# Mutations at a nanobody interface with UPF0248 protein Ferp_1096

Target, UPF0248 protein Ferp_1096 from Archaeoglobales: MRKYSLRDLINKVIWHPELDRKKLEIRFIDRPEGVSAIRGDEIEEVGHKFVFAHVPIPYHRIVEVRYDGKVIWRKGEKVDLSRI

Starting nanobody: DVQLVESGGGLVQPGGSLRLSCAASGRSISGDPMGWFRQAPGKAREFVVAINKYGDTLDAVSLEGRFTISRDNAKNTVYLQINSLRPEDTAVYYCASLRIKSGRITSNLLRYDYWGQGTLVTVSS

Modelled complex:
């Protein structure tokens, strides 16, 4: 059975013709303390281990992904492409 | 290169509301990420809410949406609306900015380059 990665979810939003990457928000742990968020139009590259948005954001630091204000993934959940 | 001055603090009753202002001078802050932080006596400075140049916001979950940031670029000013005030909201409130023009929003106080001197909010019973 096919399992989808967080990279697959992010790529779907970025490349799907009916989705708007400006509605994507990625929230991640920002060392040493705190949370940062970027909007999908700040993403320069969706790599194997990182999302690049001026700096590399490792997938393991990503805690939440939202689309159009709605949470579509939280850390600890399986990725579900049907929610997008 | 930017100076931030908070105002609007004072003594309020529990359940009340208050609007704080953060006036900027020295340059325009219209493109800057901006944030509000607070510090109660004897405690570390903590994140309240932030806004980026697009109007996107990030708020501290523990504050249950009672704190709203907004900006008025024509007045070079950022606001903090505080609703349903509680005694534990008593603190000095600080406005802060990042110089780097970016769409990033952050609760990490170490990212902020410029800080105001703060305005005191006291919530009594």

The site centered on target residues E25 to E42, a stretch with strands, a loop and a short helical segment. The nanobody's CDR3 paired backbone to backbone with target V35 and A37 and reached target D30, while CDR2 lay against target R27 and R39. None of these nanobodies was made or assayed, and all structures and binding effects are predictions. Numbering is sequential along each chain and follows no antibody scheme.

Each candidate was compared with the parent sequence, the best design up to that point, and its mutations were carried forward only if it replaced that parent. All mutations were in the nanobody.

## The strand pairing and the D30 loop

The first candidate carried S107T, at a CDR3 serine that hydrogen-bonded to the backbone of target V35. Taken alone, this variant was predicted to bind about as tightly as the parent sequence, which was retained. Threonine kept the same bonds, probably because it also offers a small side chain with a hydroxyl. Contacts gained at target I38 and H54 came with losses along target D30 to P32.

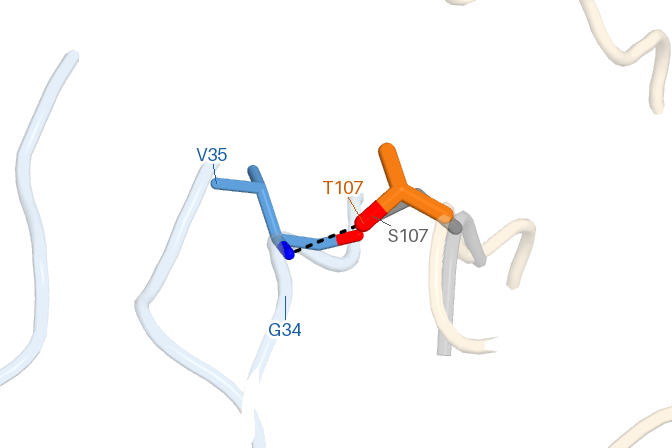
S107T beside target G34 and V35, with the old side chain in gray, the new one in orange and target residues in blue. Here and below, any dashes link polar atoms that lie close in one sampled model; the text counts only contacts that most of the models share.

N108D altered an asparagine that hydrogen-bonded to the backbone of target D30, R31 and E33 and rested against E33. Modelling suggested poorer binding, and no reliable pose emerged. Aspartate lacks the amide hydrogen-bond donor and would bring a negative charge near two acidic target residues, either of which could explain the result.

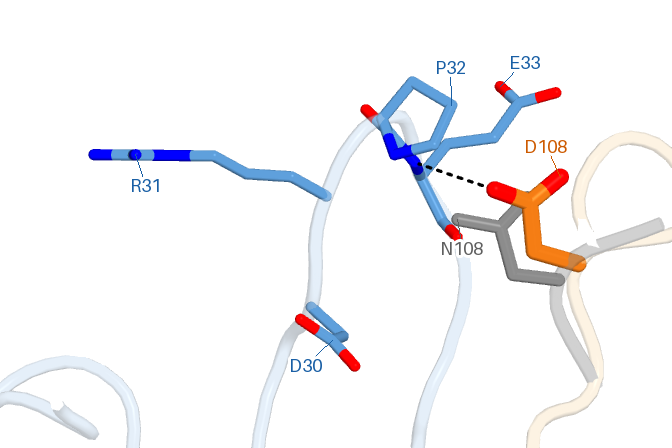
N108D with target D30, R31, P32 and E33.

Y54W, T106S and N108Y were combined next. In the parent, Y54 lay against target R39 and hydrogen-bonded to target E42, T106 bonded to target D30 and S36, and N108 held the loop backbone. With these mutations, predicted binding appeared diminished. The complex could not be placed with confidence. Tyrosine may have been too large for the asparagine's position, but the three effects were not separable.

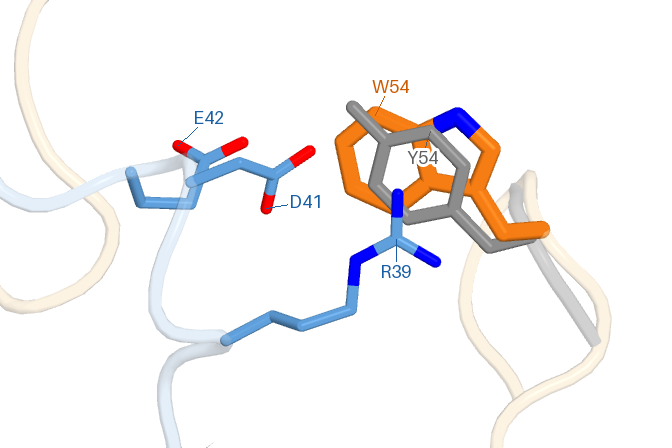
Y54W near target R39, D41 and E42, with the variant superimposed on the parent pose.

R111Y replaced the arginine that formed a salt bridge with target D30. For this candidate, computed binding was lower, and its pose was uncertain. A neutral ring cannot supply the charge pairing, which was the likely cost.

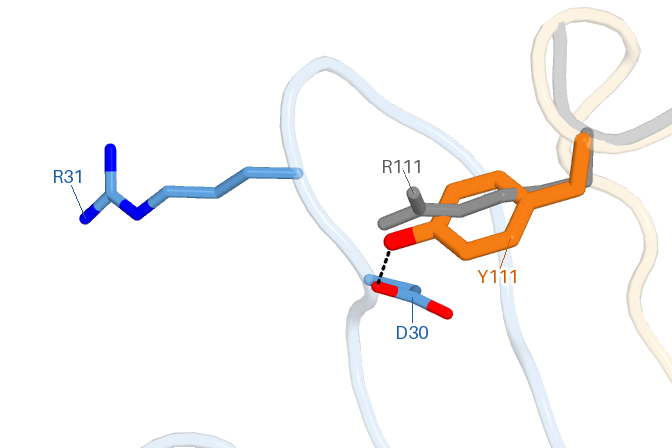
R111Y with target D30 and R31.

Another candidate joined Y54R, T106S and L110W, changing the tyrosine at target R39 and E42, the threonine at target D30 and S36, and a leucine resting on target P32. As a result, predicted affinity was lost, and the starting sequence remained the parent. No dependable pose was obtained. An arginine beside target R39 might be repelled, although either accompanying mutation could have contributed.

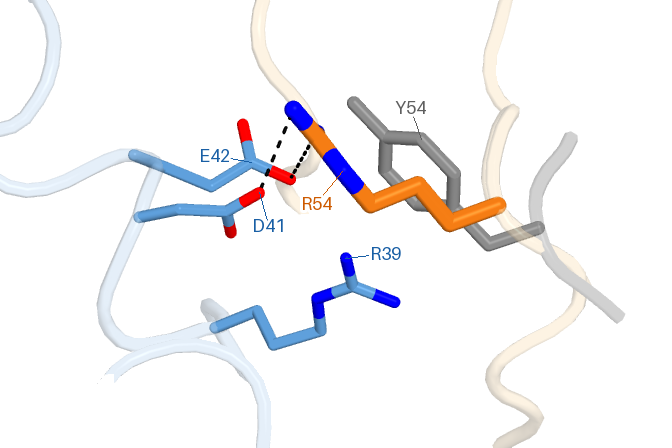
Y54R with target R39, D41 and E42.

## The strand faces and CDR2

D56Y, R104M and L110F were introduced together. Nanobody D56 only grazed target R39, R104 lay against target S36, and L110 touched target P32. Taken as a set, they were predicted to tighten binding, and this candidate became the parent sequence. M104 now reached target I38, while Y56 remained marginal at R39 and F110 stayed on P32. Nanobody Y54 gained a hydrogen bond to target D41, although T106 and N108 each lost one to target D30. Methionine plausibly suited the nonpolar I38 better than arginine, but its share was not isolated.

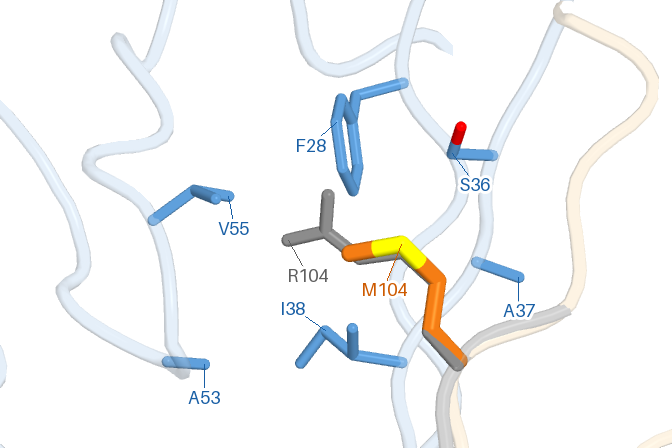
R104M with target F28, S36, I38 and V55.

The next candidate paired L58M with I105Y. L58 made only faint contact with target R27 and V35, and I105 sat on target A37 and shared a backbone hydrogen bond with it. Modelling suggested much better binding, and both mutations were carried forward. Y105 kept the backbone pairing and added hydrogen bonds to target E25 and R27, while M58 settled against R27, as did the backbone of nanobody T57. Tyrosine can cover a strand surface and reach charged neighbors with its hydroxyl, which may explain much of the gain, though the pair was assessed only together.

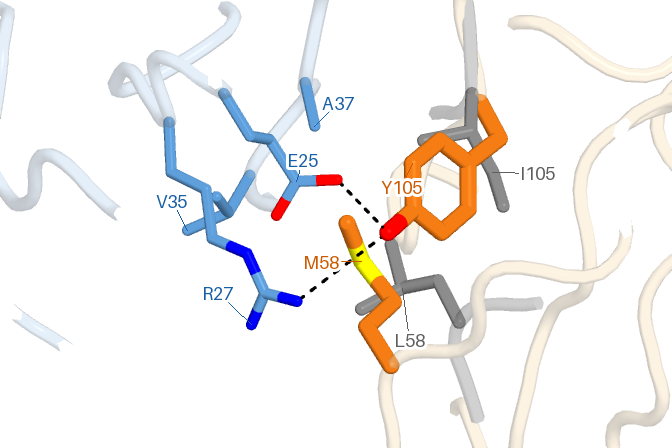
I105Y and L58M with target E25, R27, V35 and A37.

M58L and R111Y changed the methionine on target R27 and the arginine paired with target D30. In their presence, predicted binding appeared diminished. L58 still touched R27 and also met target V35, and Y111 hydrogen-bonded to D30. Since R111Y had already been unfavorable alone, the missing salt bridge was the more likely cause.

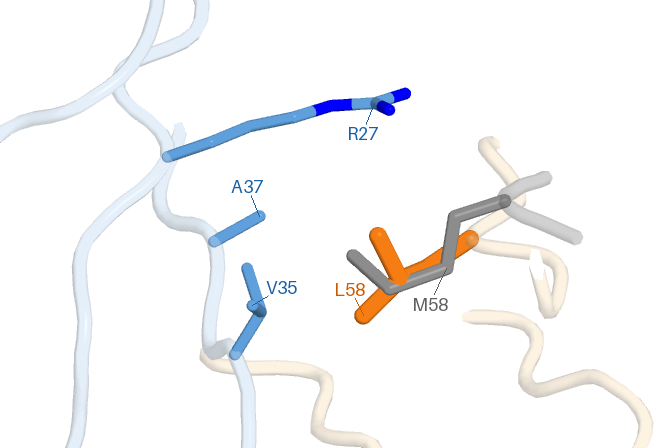
M58L with target R27, V35 and A37.

Y54L replaced a CDR2 ring that lay against target R39. For this mutation, computed binding was lower. Leucine maintained the contact, but nanobody K53 now sat close to the like-charged R39. An aromatic ring may accommodate the arginine better than an aliphatic group does, and the charge repulsion may have added to the cost.

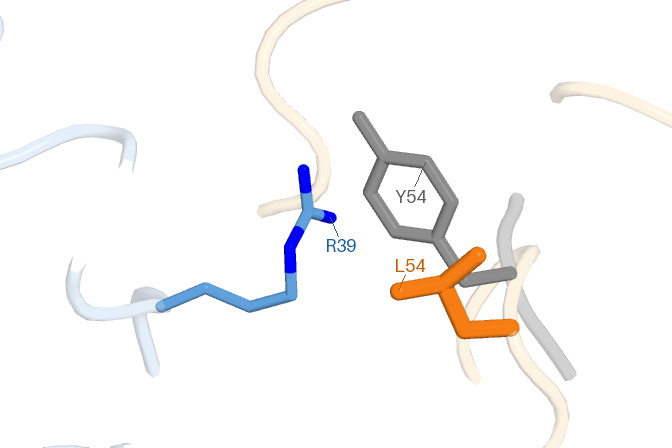
Y54L beside target R39.

## Along the paired strand of CDR3

Y105I and N108S altered the tyrosine bonded to target E25 and R27 and the asparagine bonded to the backbone of target D30, R31 and E33. As a result, much of the predicted affinity was lost. The pose shifted, I105 touched only target A37, and S108 kept a bond only to the E33 backbone. Nanobody T57 and M58 also left target R27. Both shorter side chains probably lacked the reach needed for the original polar contacts.

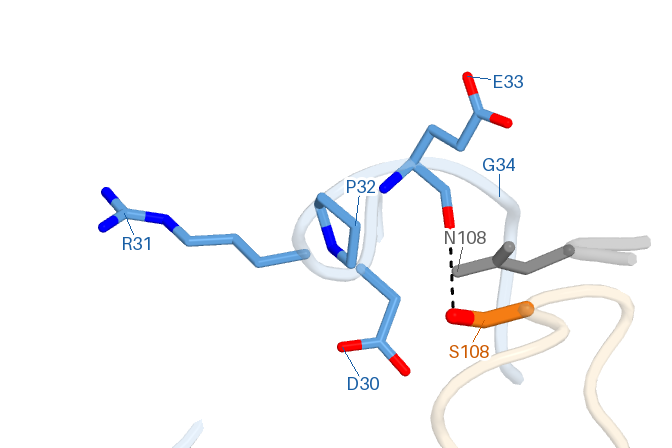
N108S with the target segment from D30 to G34.

S107E changed the serine paired with the backbone of target V35. Taken alone, the variant was predicted to bind far less tightly than the parent sequence. Glutamate preserved the hydrogen bonds and added contact with target G34 and V35, so the contacts did not explain the decline. Given the earlier tolerance of threonine, a long, charged side chain near the acidic loop may have been the difficulty.

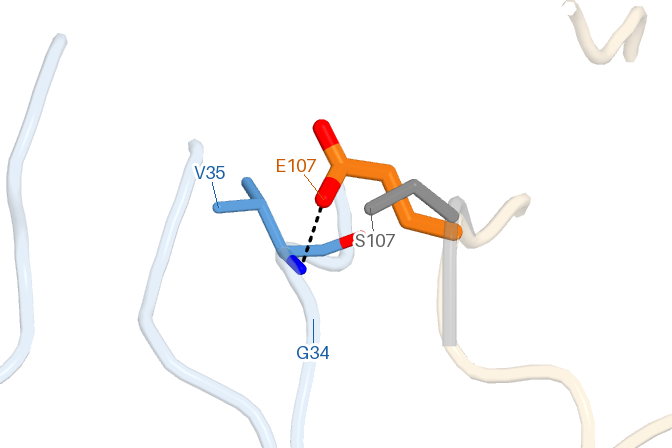
S107E with target G34 and V35.

M58L, S107G and F110G were then combined, at residues that respectively touched target R27, bonded to target V35, and covered target P32 and E33. Modelling suggested better binding, and the candidate became the parent sequence. L58 spread across target R27, V35 and S36, G107 retained the backbone pairing, and G110 made no consistent contact. Nanobody Y105 gained contact with target R39 as Y54 lost it. Removing two side chains may have let CDR3 settle more comfortably, but no single mutation could be credited.

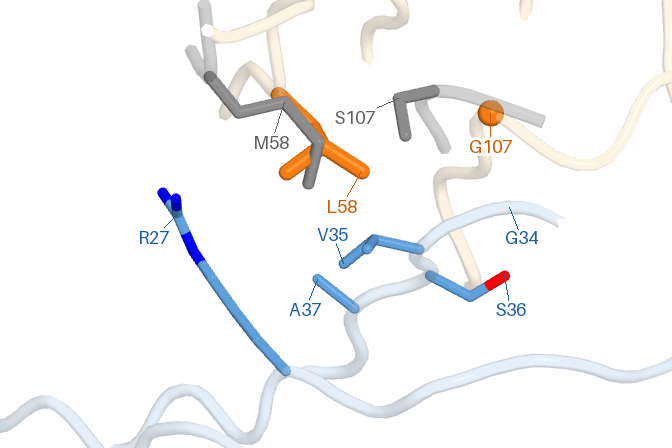
M58L and S107G with target R27 and G34 to A37.

## The charged flanks and the CDR3 tip

R111I replaced the salt-bridge partner of target D30 with a branched hydrocarbon. In its presence, predicted binding appeared greatly diminished, and no reliable pose was found. Isoleucine offers the carboxylate neither charge nor a hydrogen bond. Together with the tyrosine results, this pointed to a need for positive charge here.

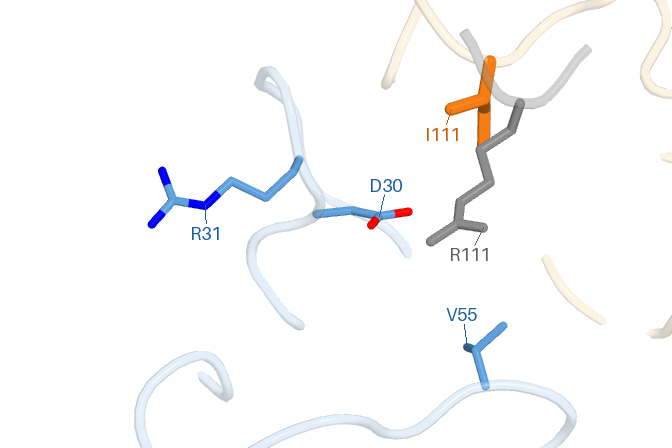
R111I with target D30, R31 and V55.

Y56S and G103Y formed the next candidate. In this parent, Y56 both lay against and hydrogen-bonded to target R39, and the G103 backbone bonded to target E42. For the pair, computed binding was much lower, with an unresolved pose. Loss of the ring at R39 or crowding near E42 could have been responsible.

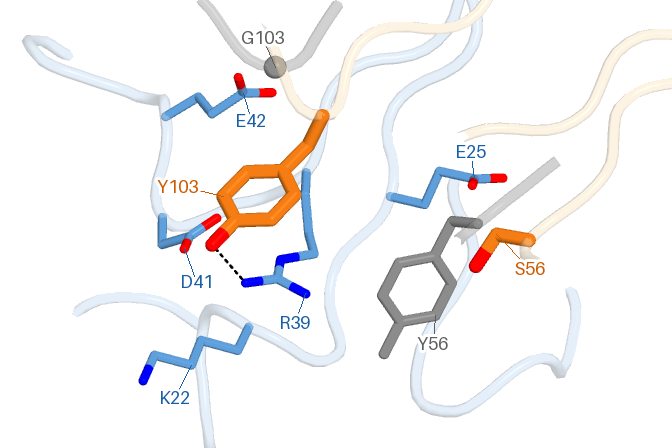
G103Y and Y56S with target E25, R39, D41 and E42.

Y56D, M104F and G107M changed the tyrosine on target R39, the methionine on target S36 and I38, and the glycine paired with target V35. As a result, predicted affinity fell sharply. D56 formed a salt bridge with R39 but also approached the like-charged target E25. F104 added contact with target H54 and M107 with V35, while nanobody L58 lost target R27 and S36. Repulsion at position 56 and bulk at 107 were both plausible causes.

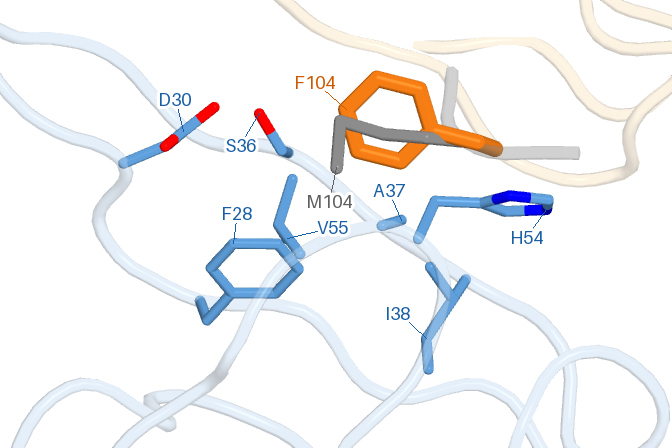
M104F with target F28, S36, I38, H54 and V55.

G103N added a side chain to the glycine whose backbone bonded to target E42. Taken alone, this variant was predicted to bind more tightly, and it became the parent sequence. Asparagine kept the backbone bond and also rested against E42. A modest, neutral polar group probably added contact without disturbing the loop.

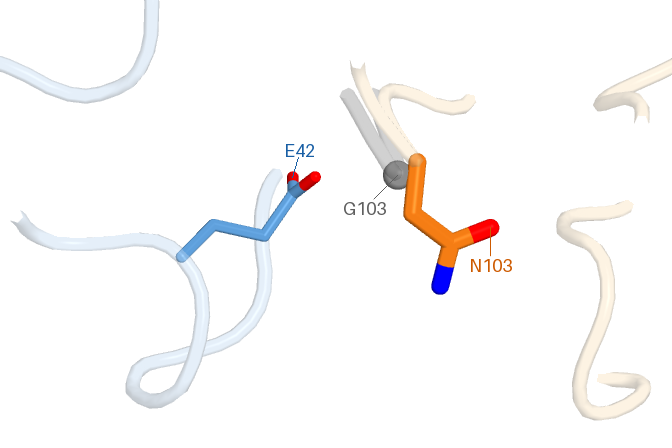
G103N beside target E42.

K101E, Y105I and G110D were applied together. The K101 backbone bonded to target H54, Y105 spanned target E25 and A37 to R39, and G110 had no regular partner. Modelling suggested far poorer binding and gave no trustworthy pose. The candidate removed a broadly engaged ring and added negative charge to a loop facing several acidic residues, and either change may have mattered.

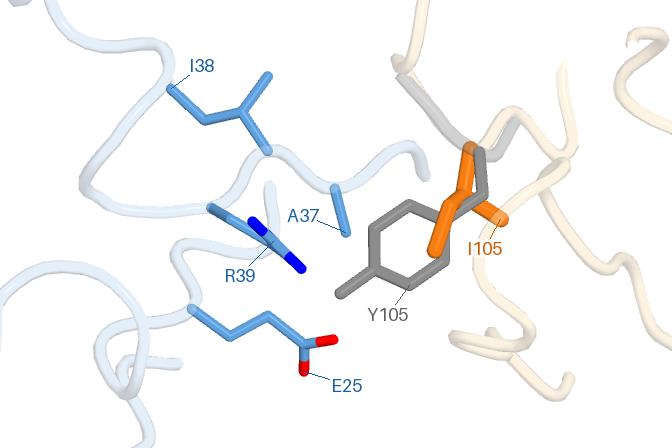
Y105I with target E25, A37, I38 and R39.

Y56R, N103S and R111Y altered the residues contacting target R39, E42 and D30, respectively. In their presence, predicted binding appeared greatly diminished. R56 paired with target D68 instead of contacting R39, S103 hydrogen-bonded to E42 and the R39 backbone, and Y111 hydrogen-bonded to D30. Nanobody M104 lost target F28 and S36. The new polar contacts apparently did not compensate for those given up, including the D30 salt bridge.

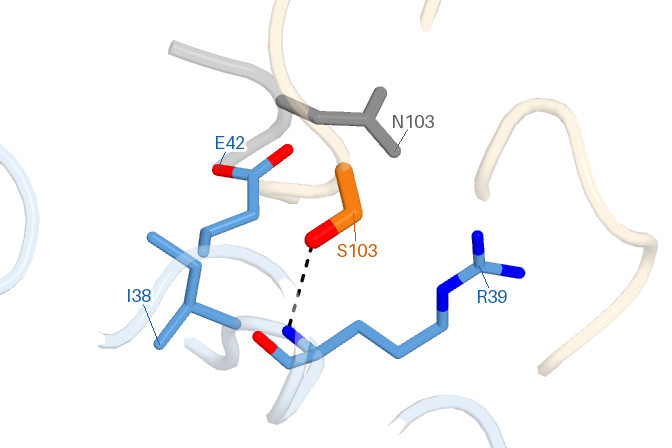
N103S with target I38, R39 and E42.

Y54H, S102Y and N108A changed a tyrosine that just brushed target D41, a serine against target H54, and the asparagine bonded to target D30 and R31. For this combination, computed binding was much lower, and the pose was uncertain. Alanine cannot make the asparagine's side-chain hydrogen bonds, a likely cost, although the two other mutations could not be excluded.

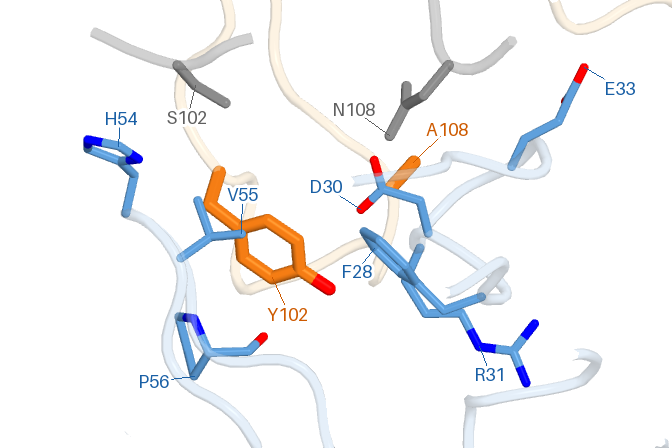
N108A and S102Y near target D30, R31, E33 and H54, with the variant superimposed on the parent pose.

## The resulting interface

The best design was the parent sequence established by G103N: DVQLVESGGGLVQPGGSLRLSCAASGRSISGDPMGWFRQAPGKAREFVVAINKYGYTLDAVSLEGRFTISRDNAKNTVYLQINSLRPEDTAVYYCASLRIKSNMYTGNLGRYDYWGQGTLVTVSS

It differed from the start by D56Y, G103N, R104M, I105Y, S107G and L110G, with position 58 restored to leucine. It was predicted to bind far better than the starting nanobody, and its interface was modelled with confidence.

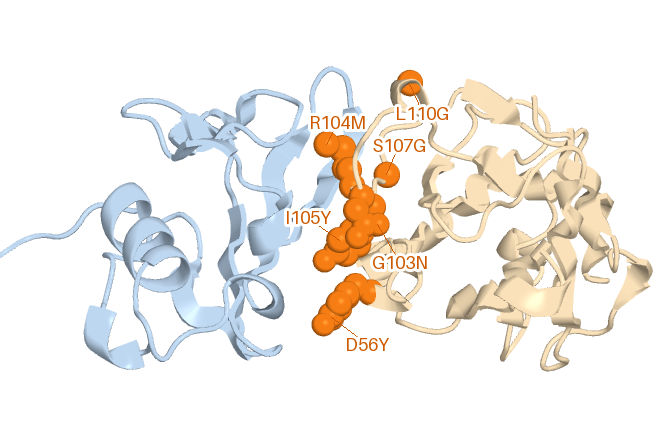
The final complex, with the target in pale blue, the nanobody in pale orange and side chains that differ from the start as orange spheres.

The predictions favored a CDR3 paired through nanobody positions 105 and 107 with the backbone of target A37 and V35, with T106 bonded to target S36 between them. At the target's D30 loop, they favored the positive charge of nanobody R111 and the neutral amide of N108. Further along, they favored tyrosine at 105, spanning target E25 to R39, and asparagine at 103 against target E42.

With less certainty, because these positions changed only in combinations, the favored design placed methionine at 104 on target F28 and I38, tyrosine at 56 on target R39, and leucine at 58 on target R27. Methionine was also compatible with position 58, and position 110 needed no side chain. Position 107 suited small, neutral residues, and tyrosine was preferred over leucine at 54.

The predictions disfavored neutral replacements for R111, acidic residues at 107 or 108, and combinations that removed the tyrosines at 56 or 105. Additional contacts were not enough in themselves when they came with a poorly placed charge or the loss of one of these anchors.